The target is the bacterial fluorescence recovery protein.

Target sequence: MNEVEWSDTEKEIAKEAFNKAYVREVNNLIKEVRELANSISELNHLWQLHDFLSARRHEIDGKYDYRDSVLIFVFARLVNEGLLDIKELEGLNKDKLIKIAALARMQNFT

Starting nanobody (VHH) sequence: QVQLVETGGGLVQPGGSLRLSCTASGFTVGDSDMYWVRQAPGKGLEWLSGIFKGSSSTSYARSVKGRFTISRDNAKNTLYLQMNSLQPDDTAVYFCVKEETSDDGEEVIFYWGQGTQVTVSS

Co-folded model of the target and the binder:
């Protein structure tokens, strides 16, 4: 639903969950960079690291979109990717939780 | 029986445009929340855009906002995605999706079509 309303309590829960997922994303990226850096042995590997970072920056900038109208889809993606547990969204209205969970499972049917 | 059939995919050069169509049967497109999603090679599904039942309200993922436009034609029972300024990263299979929520609001089910391939390559 495009005109989904978020109560003040729901906004606090959403903000905390969003920030936790972002920190996890960043920590995962840092770990990946350390692993790639440890395996560098020639110049081509440096350019591969550059390309990896460029792609990841673009992906993260698109993924972490804190607009009320799209938050349900953002959380569904984060739950599907394992960056957020659905239990961390407890306190949202049941209709939001049901939709997030269903959307998160949708990626398993392609 | 709900069916969704996507058409309009193909090969296009960077900067080009393409319009996808999703012809629906078994329901009226104006009565359901409907979405476009895509799956790039080796990637998970990415939600792109939605159009909501009973209104003209739309929403877009940041990655496509300003370049893609979702619309529907209730007379033709068809959902559209106009894609402009296409880039190689837009290469994917594109799916039309229908949301169904039970009368009591306790269940959400998604129906989707077979997908249509879009390839952006010079």
């Amino acid at each position: 639903m495009n005109e989904v309303e978020w109560s003040d309590t729901e906004k606090e829960i959403a903000k905390e969950a969003f920030n936790k997922a972002y920190v996890r994303e960043v920590n995962n990226l840092i770990k990946e960079v350390r692993e790639l850096a440890n395996s560098i042995s020639e110049l081509n590997h440096l350019w591969q690291l550059h390309d990896f970072l460029s792609a990841r920056r673009h992906e993260i900038d698109g993924k972490y979109d804190y607009r009320d109208s799209v938050l349900i889809f953002v959380f569904a993606r984060l739950v599907n990717e394992g960056l957020l547990d659905i239990k961390e969204l407890e306190g949202l209205n049941k209709d939001k939780l049901i939709k997030i969970a269903a959307l998160a499972r949708m990626q398993n049917f392609t | 029986q709900v069916q969704l059939v996507e058409t309009g995919g193909g090969l296009v050069q960077p900067g080009g445009s393409l319009r996808l169509s999703c012809t629906a049967s078994g329901f009226t497109v104006g009565d359901s929340d409907m979405y476009w999603v895509r799956q790039a090679p080796g990637k998970g599904l990415e939600w792109l855009s939605g159009i909501f039942k009973g209104s003209s309200s739309t929403s877009y993922a940041r990655s496509v906002k300003g370049r893609f436009t979702i619309s529907r034609d209730n007379a033709k029972n068809t959902l559209y995605l106009q894609m402009n300024s296409l880039q190689p990263d837009d290469t994917a299979v594109y799916f039309c999706v229908k949301e169904e929520t039970s009368d009591d609001g306790e269940e959400v089910i998604f129906y989707w079509g077979q997908g249509t391939q879009v390839t952006v390559s010079s």

All structures and mutational effects described here are computed, and none has been measured by experiment.

## Trial 1: Glutamate at position 52

The CDR2 mutation F52E is predicted to be neutral. Phe52 rests against the target's N-terminal Met1 and Asn2, whereas glutamate only grazes these residues and Glu3. This suggests that the phenylalanine contacts contribute little. The starting design remains the template, the best design so far, on which each new trial is built.

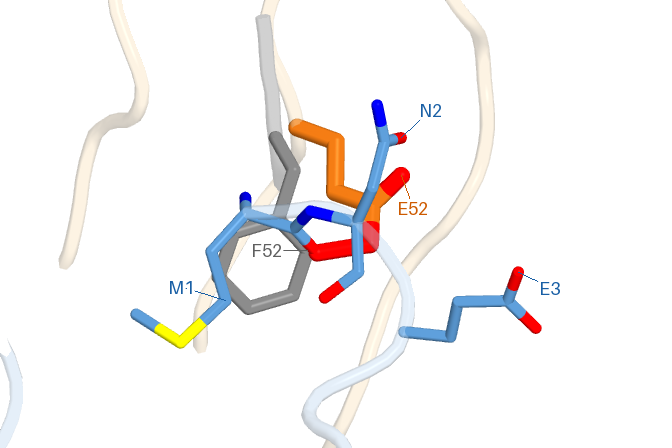
F52E beside target Met1, Asn2 and Glu3, with the old side chain in gray, the new one in orange and target residues in blue. Throughout, dashed lines are the polar contacts of just the one model drawn; some don't hold up in repeat predictions, and the text doesn't count them.

## Trial 2: Positions 59 and 108

S59V/V108I is predicted to boost binding. In CDR2, Ser59 hardly reaches the target, but valine packs against target Ser69 and Phe73. In CDR3, isoleucine keeps the contacts of Val108 with target Ile98 and Ala102 and adds Lys99. Both mutations plausibly bury more nonpolar surface, although their contributions cannot be separated. Both enter the template.

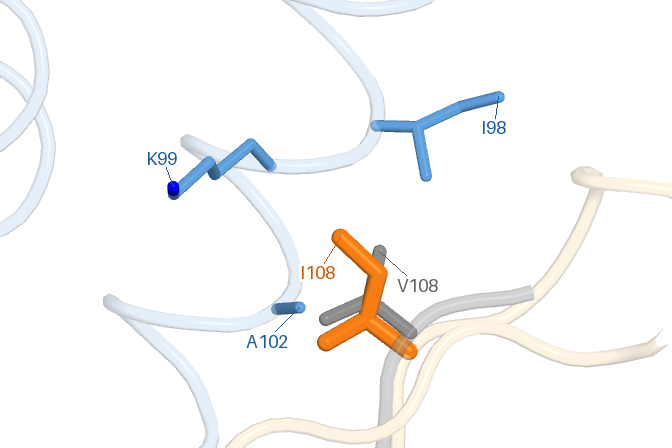
V108I with target Ile98, Lys99 and Ala102.

## Trial 3: Leucine and methionine in CDR3

I108L/F110M is computed to be unfavorable. Leu108 loses contact with target Ala102, and Met110 holds target Ala102 and Leu103 but gives up Met106, which Phe110 reaches. Both replacements are hydrophobic, so this helical stretch of the target appears to select for shape as well as nonpolar character.

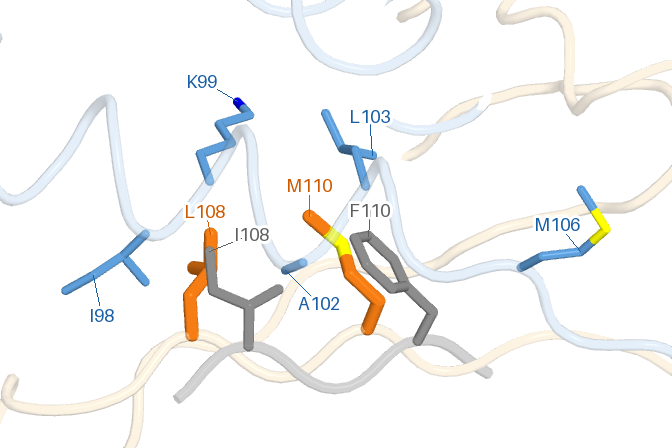
I108L/F110M with target Ile98, Lys99, Ala102, Leu103 and Met106.

## Trial 4: Serine at 59, alanine at 108

V59S/I108A is predicted to be strongly deleterious. Ser59 gives up the packing on target Ser69 and Phe73, and Ala108 falls short of target Ala102. The binder also shifts, and its Asp33 and Tyr35 lose their salt bridge and hydrogen bond, respectively, to target Lys99. The larger side chains may therefore help to keep these polar groups aligned.

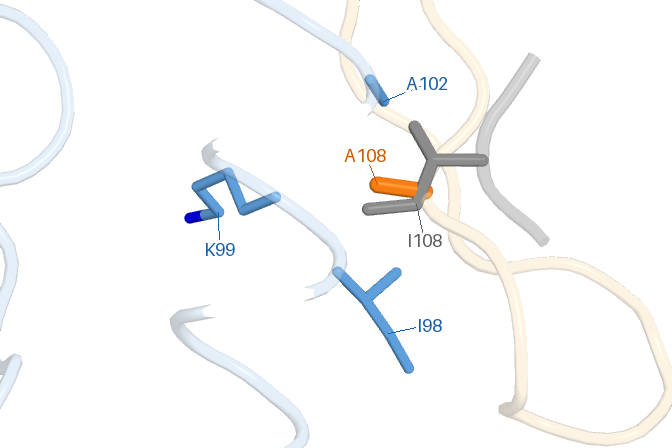
I108A with target Ile98, Lys99 and Ala102.

## Trial 5: Tyrosine at position 52

F52Y is predicted to be beneficial and joins the template. The ring now lies against target Asn2 instead of Met1, and the binder's Val59 gains a contact with target Val70. A ring bearing a hydroxyl may suit the polar N-terminus, but no new hydrogen bond appears, and the contacts explain the gain only in part.

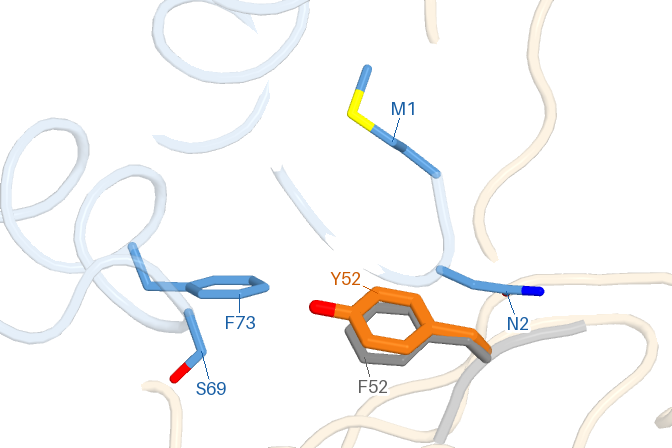
F52Y with target Met1, Asn2, Ser69 and Phe73.

## Trial 6: Serines in CDR2

Y52S/V59S is predicted to diminish binding. Ser52 loses target Asn2 and finds no stable partner, while Ser59 only brushes target Ser69 and Val70. Elsewhere in the binder, Asp33 loses its salt bridge and Arg62 gains a hydrogen bond to the backbone of target Tyr64. That bond apparently cannot make up for the lost contacts.

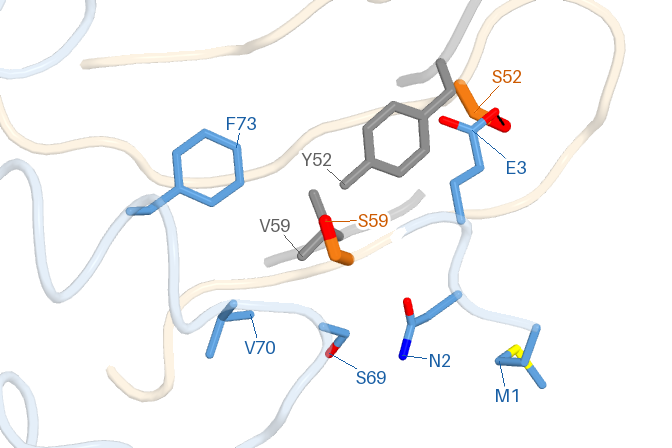
Y52S/V59S with target Met1, Asn2, Glu3, Ser69, Val70 and Phe73.

## Trial 7: Valine at position 35

In CDR1, Y35V is computed to be highly unfavorable. Tyr35 packs against target Phe73 and hydrogen-bonds to target Lys99, and valine has neither its reach nor its hydroxyl. The variant cannot be placed reliably on the target, which suggests that the tyrosine serves as an anchor.

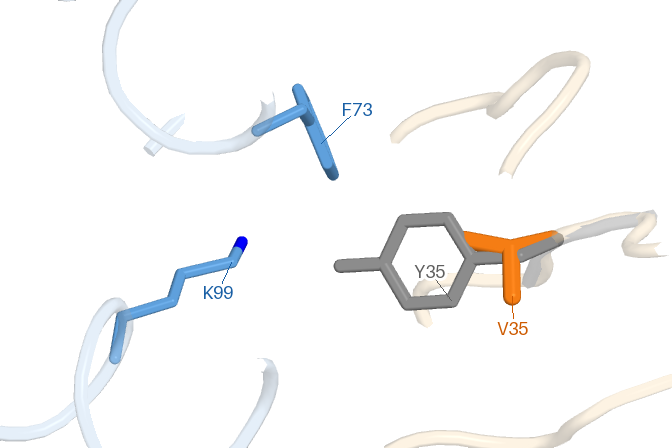
Y35V laid onto the template's pose, with target Phe73 and Lys99.

## Trial 8: Asparagine at position 108

I108N is predicted to diminish binding sharply. Ile108 sits against target Ile98, Lys99 and Ala102, whereas the asparagine variant has no well-defined binding mode. The two side chains are of broadly similar size, so the likely problem is the cost of burying a polar amide against a largely nonpolar patch.

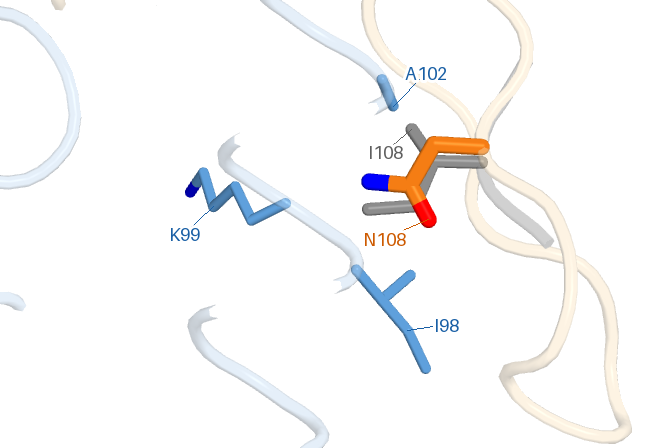
I108N with target Ile98, Lys99 and Ala102.

## Trial 9: Serine at 52, valine at 108

Y52S/I108V is predicted to be deleterious. Ser52 only skims the target's N-terminus, and Val108 retains target Ile98 but loses Lys99 and Ala102. Target Met1 now meets the binder's Asp33, Tyr35 and Val59, evidently without compensating. Either truncation could be responsible.

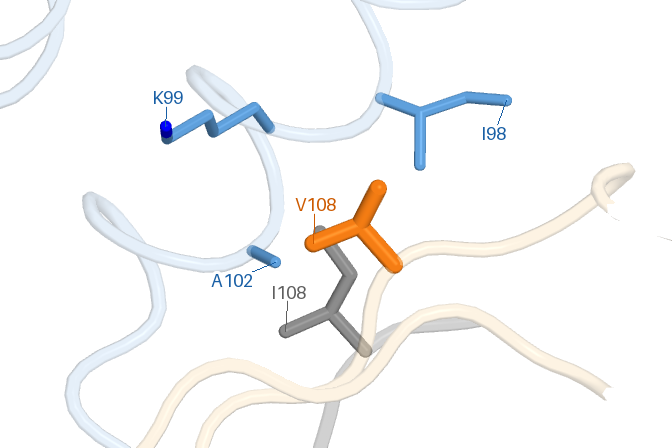
I108V with target Ile98, Lys99 and Ala102.

## Trial 10: Valine at position 106

The CDR3 mutation E106V is computed to make little difference and is not retained. Glu106 forms a salt bridge with target Lys94, which valine exchanges for a glancing contact with target Ile98. The ion pair seems dispensable, as is common where water competes for the charges.

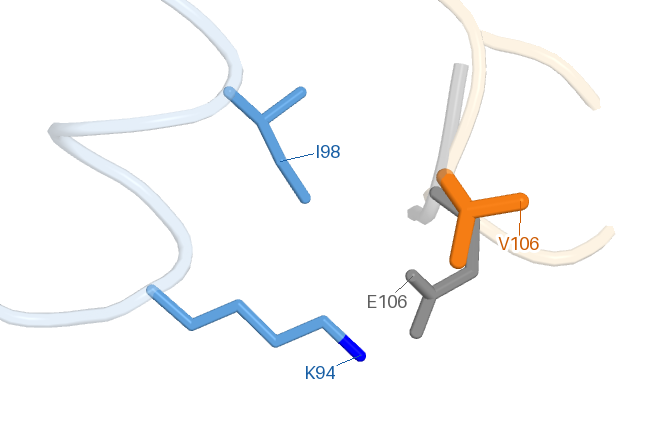
E106V with target Lys94 and Ile98.

## Trial 11: Serine at 52, aspartate at 106

Y52S/E106D is computed to be unfavorable. Asp106 preserves the salt bridge to target Lys94. Ser52 contacts target Met1 in place of Asn2, and the binder's Val59 loses its packing on target Ser69 and Val70. Because position 106 tolerates even valine, removal of the tyrosine is the likelier cause.

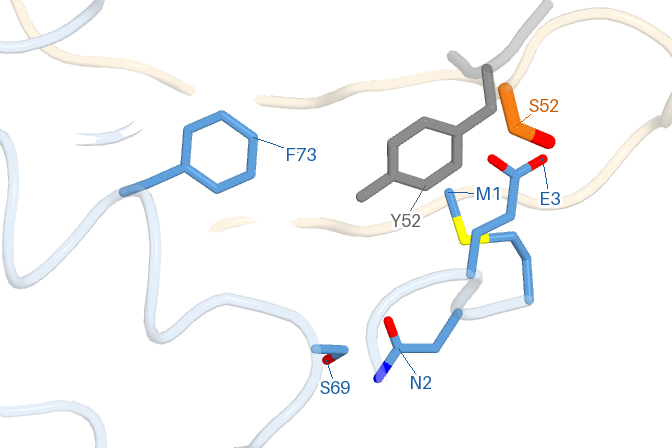
Y52S with target Met1, Asn2, Glu3, Ser69 and Phe73.

## Trial 12: Tyrosine at position 110

F110Y is predicted to be neutral, and the template keeps phenylalanine. Either ring covers target Ala102, Leu103 and Met106. The added hydroxyl seems to be accommodated without making a useful interaction of its own.

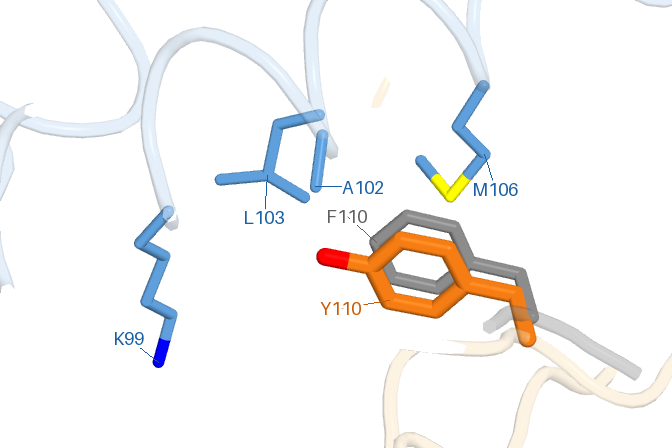
F110Y with target Lys99, Ala102, Leu103 and Met106.

## Trial 13: Aspartate at position 35

A large loss of binding is predicted for Y35D. Aspartate scarcely reaches target Phe73, and the hydrogen bond to target Lys99 disappears, although the binder's Tyr52 picks up target Val4. A carboxylate could in principle pair with the lysine, but no salt bridge forms, probably because the side chain is too short.

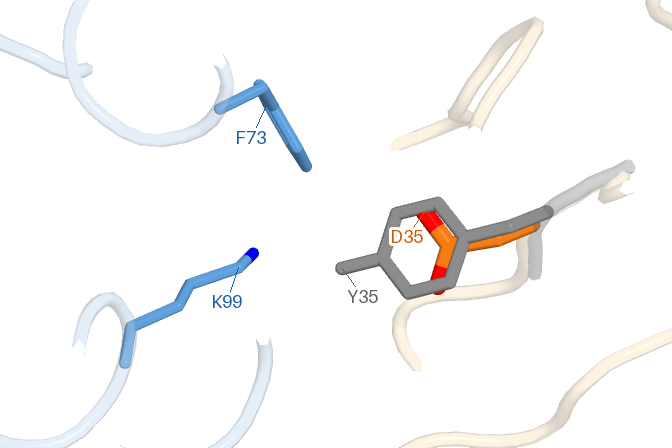
Y35D with target Phe73 and Lys99.

## Trial 14: Aspartate at 35, isoleucine at 110

Y35D/F110I is predicted to be deleterious. Asp35 again lacks the tyrosine's interactions, and Ile110 keeps target Met106 while losing Ala102 and Leu103. The binder's Val97 gains target Met106, and its Val59 loses target Val70. The penalty is smaller than for Y35D alone, a difference that these contacts do not clearly explain.

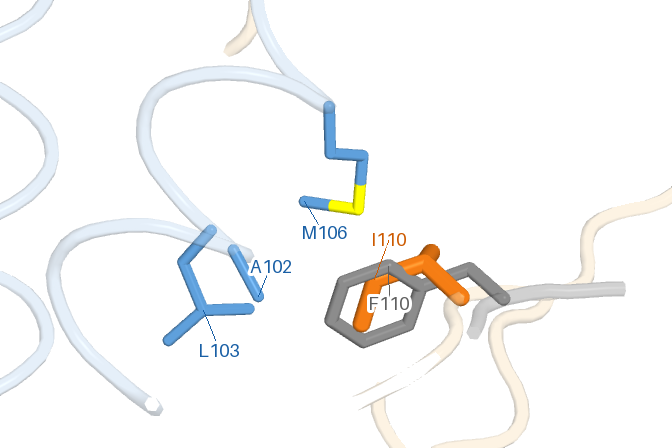
F110I with target Ala102, Leu103 and Met106.

## Trial 15: Aspartate at 108, isoleucine at 110

I108D/F110I is computed to be strongly unfavorable. In the template, Ile108 and Phe110 cover the target's helical face from Ile98 to Met106, but the variant yields no dependable model of the complex. By analogy with I108N, burying a charge at position 108 is probably costly, although F110I may contribute.

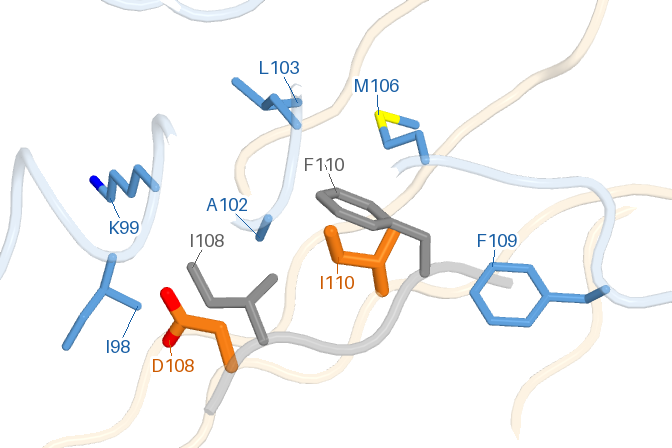
I108D/F110I with target Ile98, Lys99, Ala102, Leu103, Met106 and Phe109.

## Trial 16: Arginine at 35, isoleucine at 52

Y35R/Y52I is predicted to diminish binding greatly. It removes the tyrosines that meet target Phe73, Lys99 and Asn2, and the binder's placement becomes uncertain. Loss of Tyr35 may be sufficient, as with valine and aspartate, and arginine could also be repelled by target Lys99.

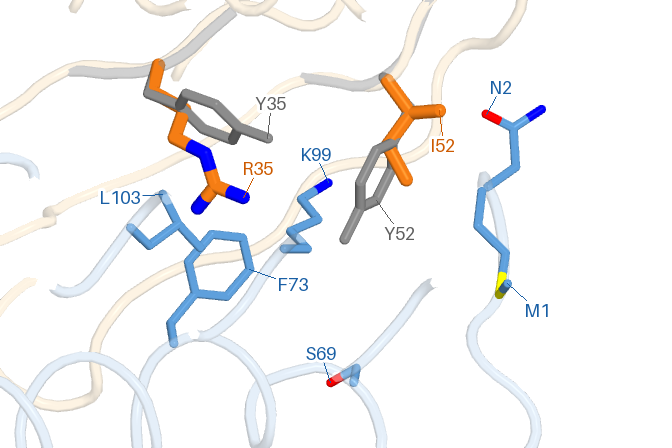
Y35R/Y52I laid onto the template's pose, with target Met1, Asn2, Ser69, Phe73, Lys99 and Leu103.

## Trial 17: Lysine at 52, tyrosine at 55

The CDR2 pair Y52K/S55Y is predicted to be deleterious. Lys52 gives up the packing on target Asn2 and brings a positive charge close to target Lys99. Position 55 makes no lasting contact as either serine or tyrosine, so the penalty probably arises at position 52.

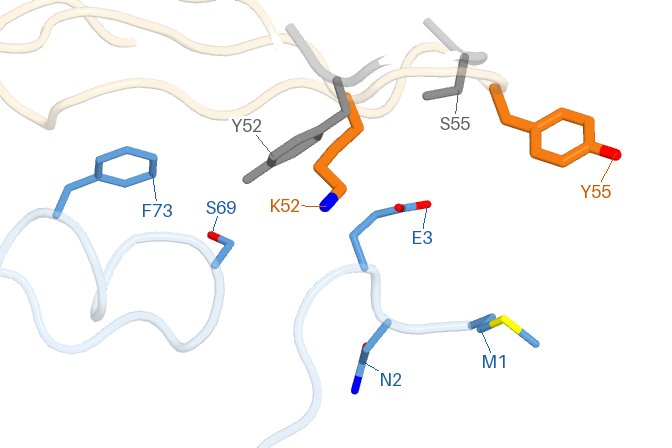
Y52K/S55Y with target Met1, Asn2, Glu3, Ser69 and Phe73.

## Trial 18: Histidine at 57, methionine at 59

S57H/V59M, also in CDR2, is computed to be unfavorable. His57 hydrogen-bonds to the backbone of target Met1, and the binder's Arg62 to that of target Tyr64. Met59, however, contacts target Phe73 instead of Ser69 and Val70. The compact valine's fit against this loop may matter more than the added bonds.

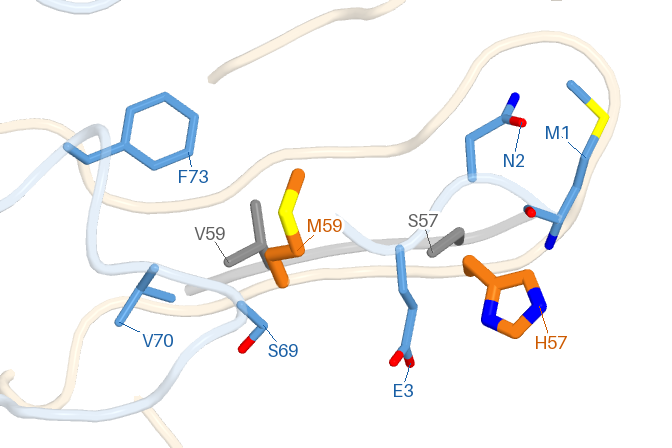
S57H/V59M with target Met1, Asn2, Glu3, Ser69, Val70 and Phe73.

## Trial 19: Threonine at 33, arginine at 57

D33T/S57R is predicted to boost binding and is carried forward. Thr33 in CDR1 gives up the salt bridge to target Lys99 and has no stable contact, but the binder's Glu99 still pairs with that lysine and now packs against it. Where Ser57 only grazes target Asn2, Arg57 lies against target Val4, and the binder's Tyr52 gains a hydrogen bond to target Glu3. These gains appear to outweigh the losses, which include the contacts of binder Val59 with target Val70 and binder Trp112 with target Phe109. Neither mutation is tested alone, so the credit belongs to the pair.

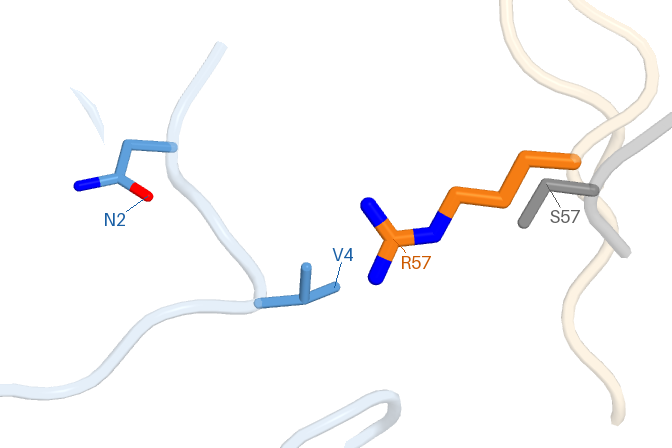
S57R with target Asn2 and Val4.

## The final design

The best design carries D33T/F52Y/S57R/S59V/V108I. It is predicted to bind far better than the starting nanobody, and its interface is modelled with confidence.

Final sequence: QVQLVETGGGLVQPGGSLRLSCTASGFTVGDSTMYWVRQAPGKGLEWLSGIYKGSSRTVYARSVKGRFTISRDNAKNTLYLQMNSLQPDDTAVYFCVKEETSDDGEEIIFYWGQGTQVTVSS

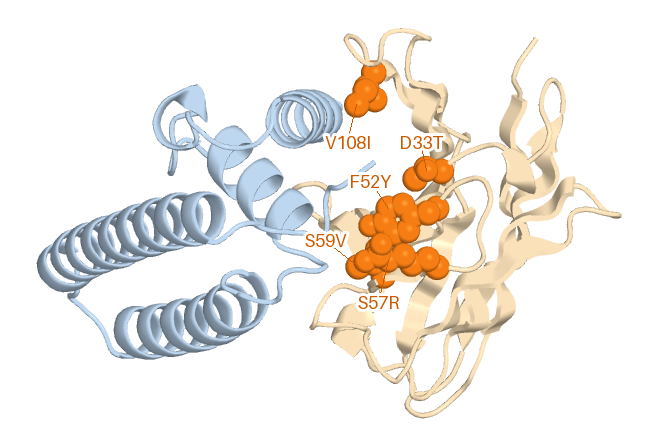
The final complex, with the target in pale blue, the binder in pale orange and side chains that differ from the start as orange spheres.

## What the target asks of a binder

The predictions favor an interface centered on the binder's Tyr35 and Ile108. Tyr35 combines a ring against target Phe73 and Leu103 with a hydrogen bond to target Lys99. Position 108 calls for a nonpolar side chain that spans target Ile98, Lys99 and Ala102, and isoleucine appears the best of those tried. Beside it, phenylalanine and tyrosine serve about equally at position 110.

In CDR2, the favored combination is Tyr52 and Arg57 at the target's N-terminus with a compact Val59 against target Ser69 and Phe73, accompanied by Thr33 in CDR1. The binder's Glu99 and its framework residues Leu45, Trp47, Tyr60, Arg62 and Trp112 also make contacts, but their importance is untested.

The salt bridges from binder positions 33 and 106 appear expendable, whereas close packing does not. The predictions argue against replacing Tyr35, placing a polar or charged group at position 108, shrinking positions 52 and 59 to serine, and bringing positive charge near target Lys99.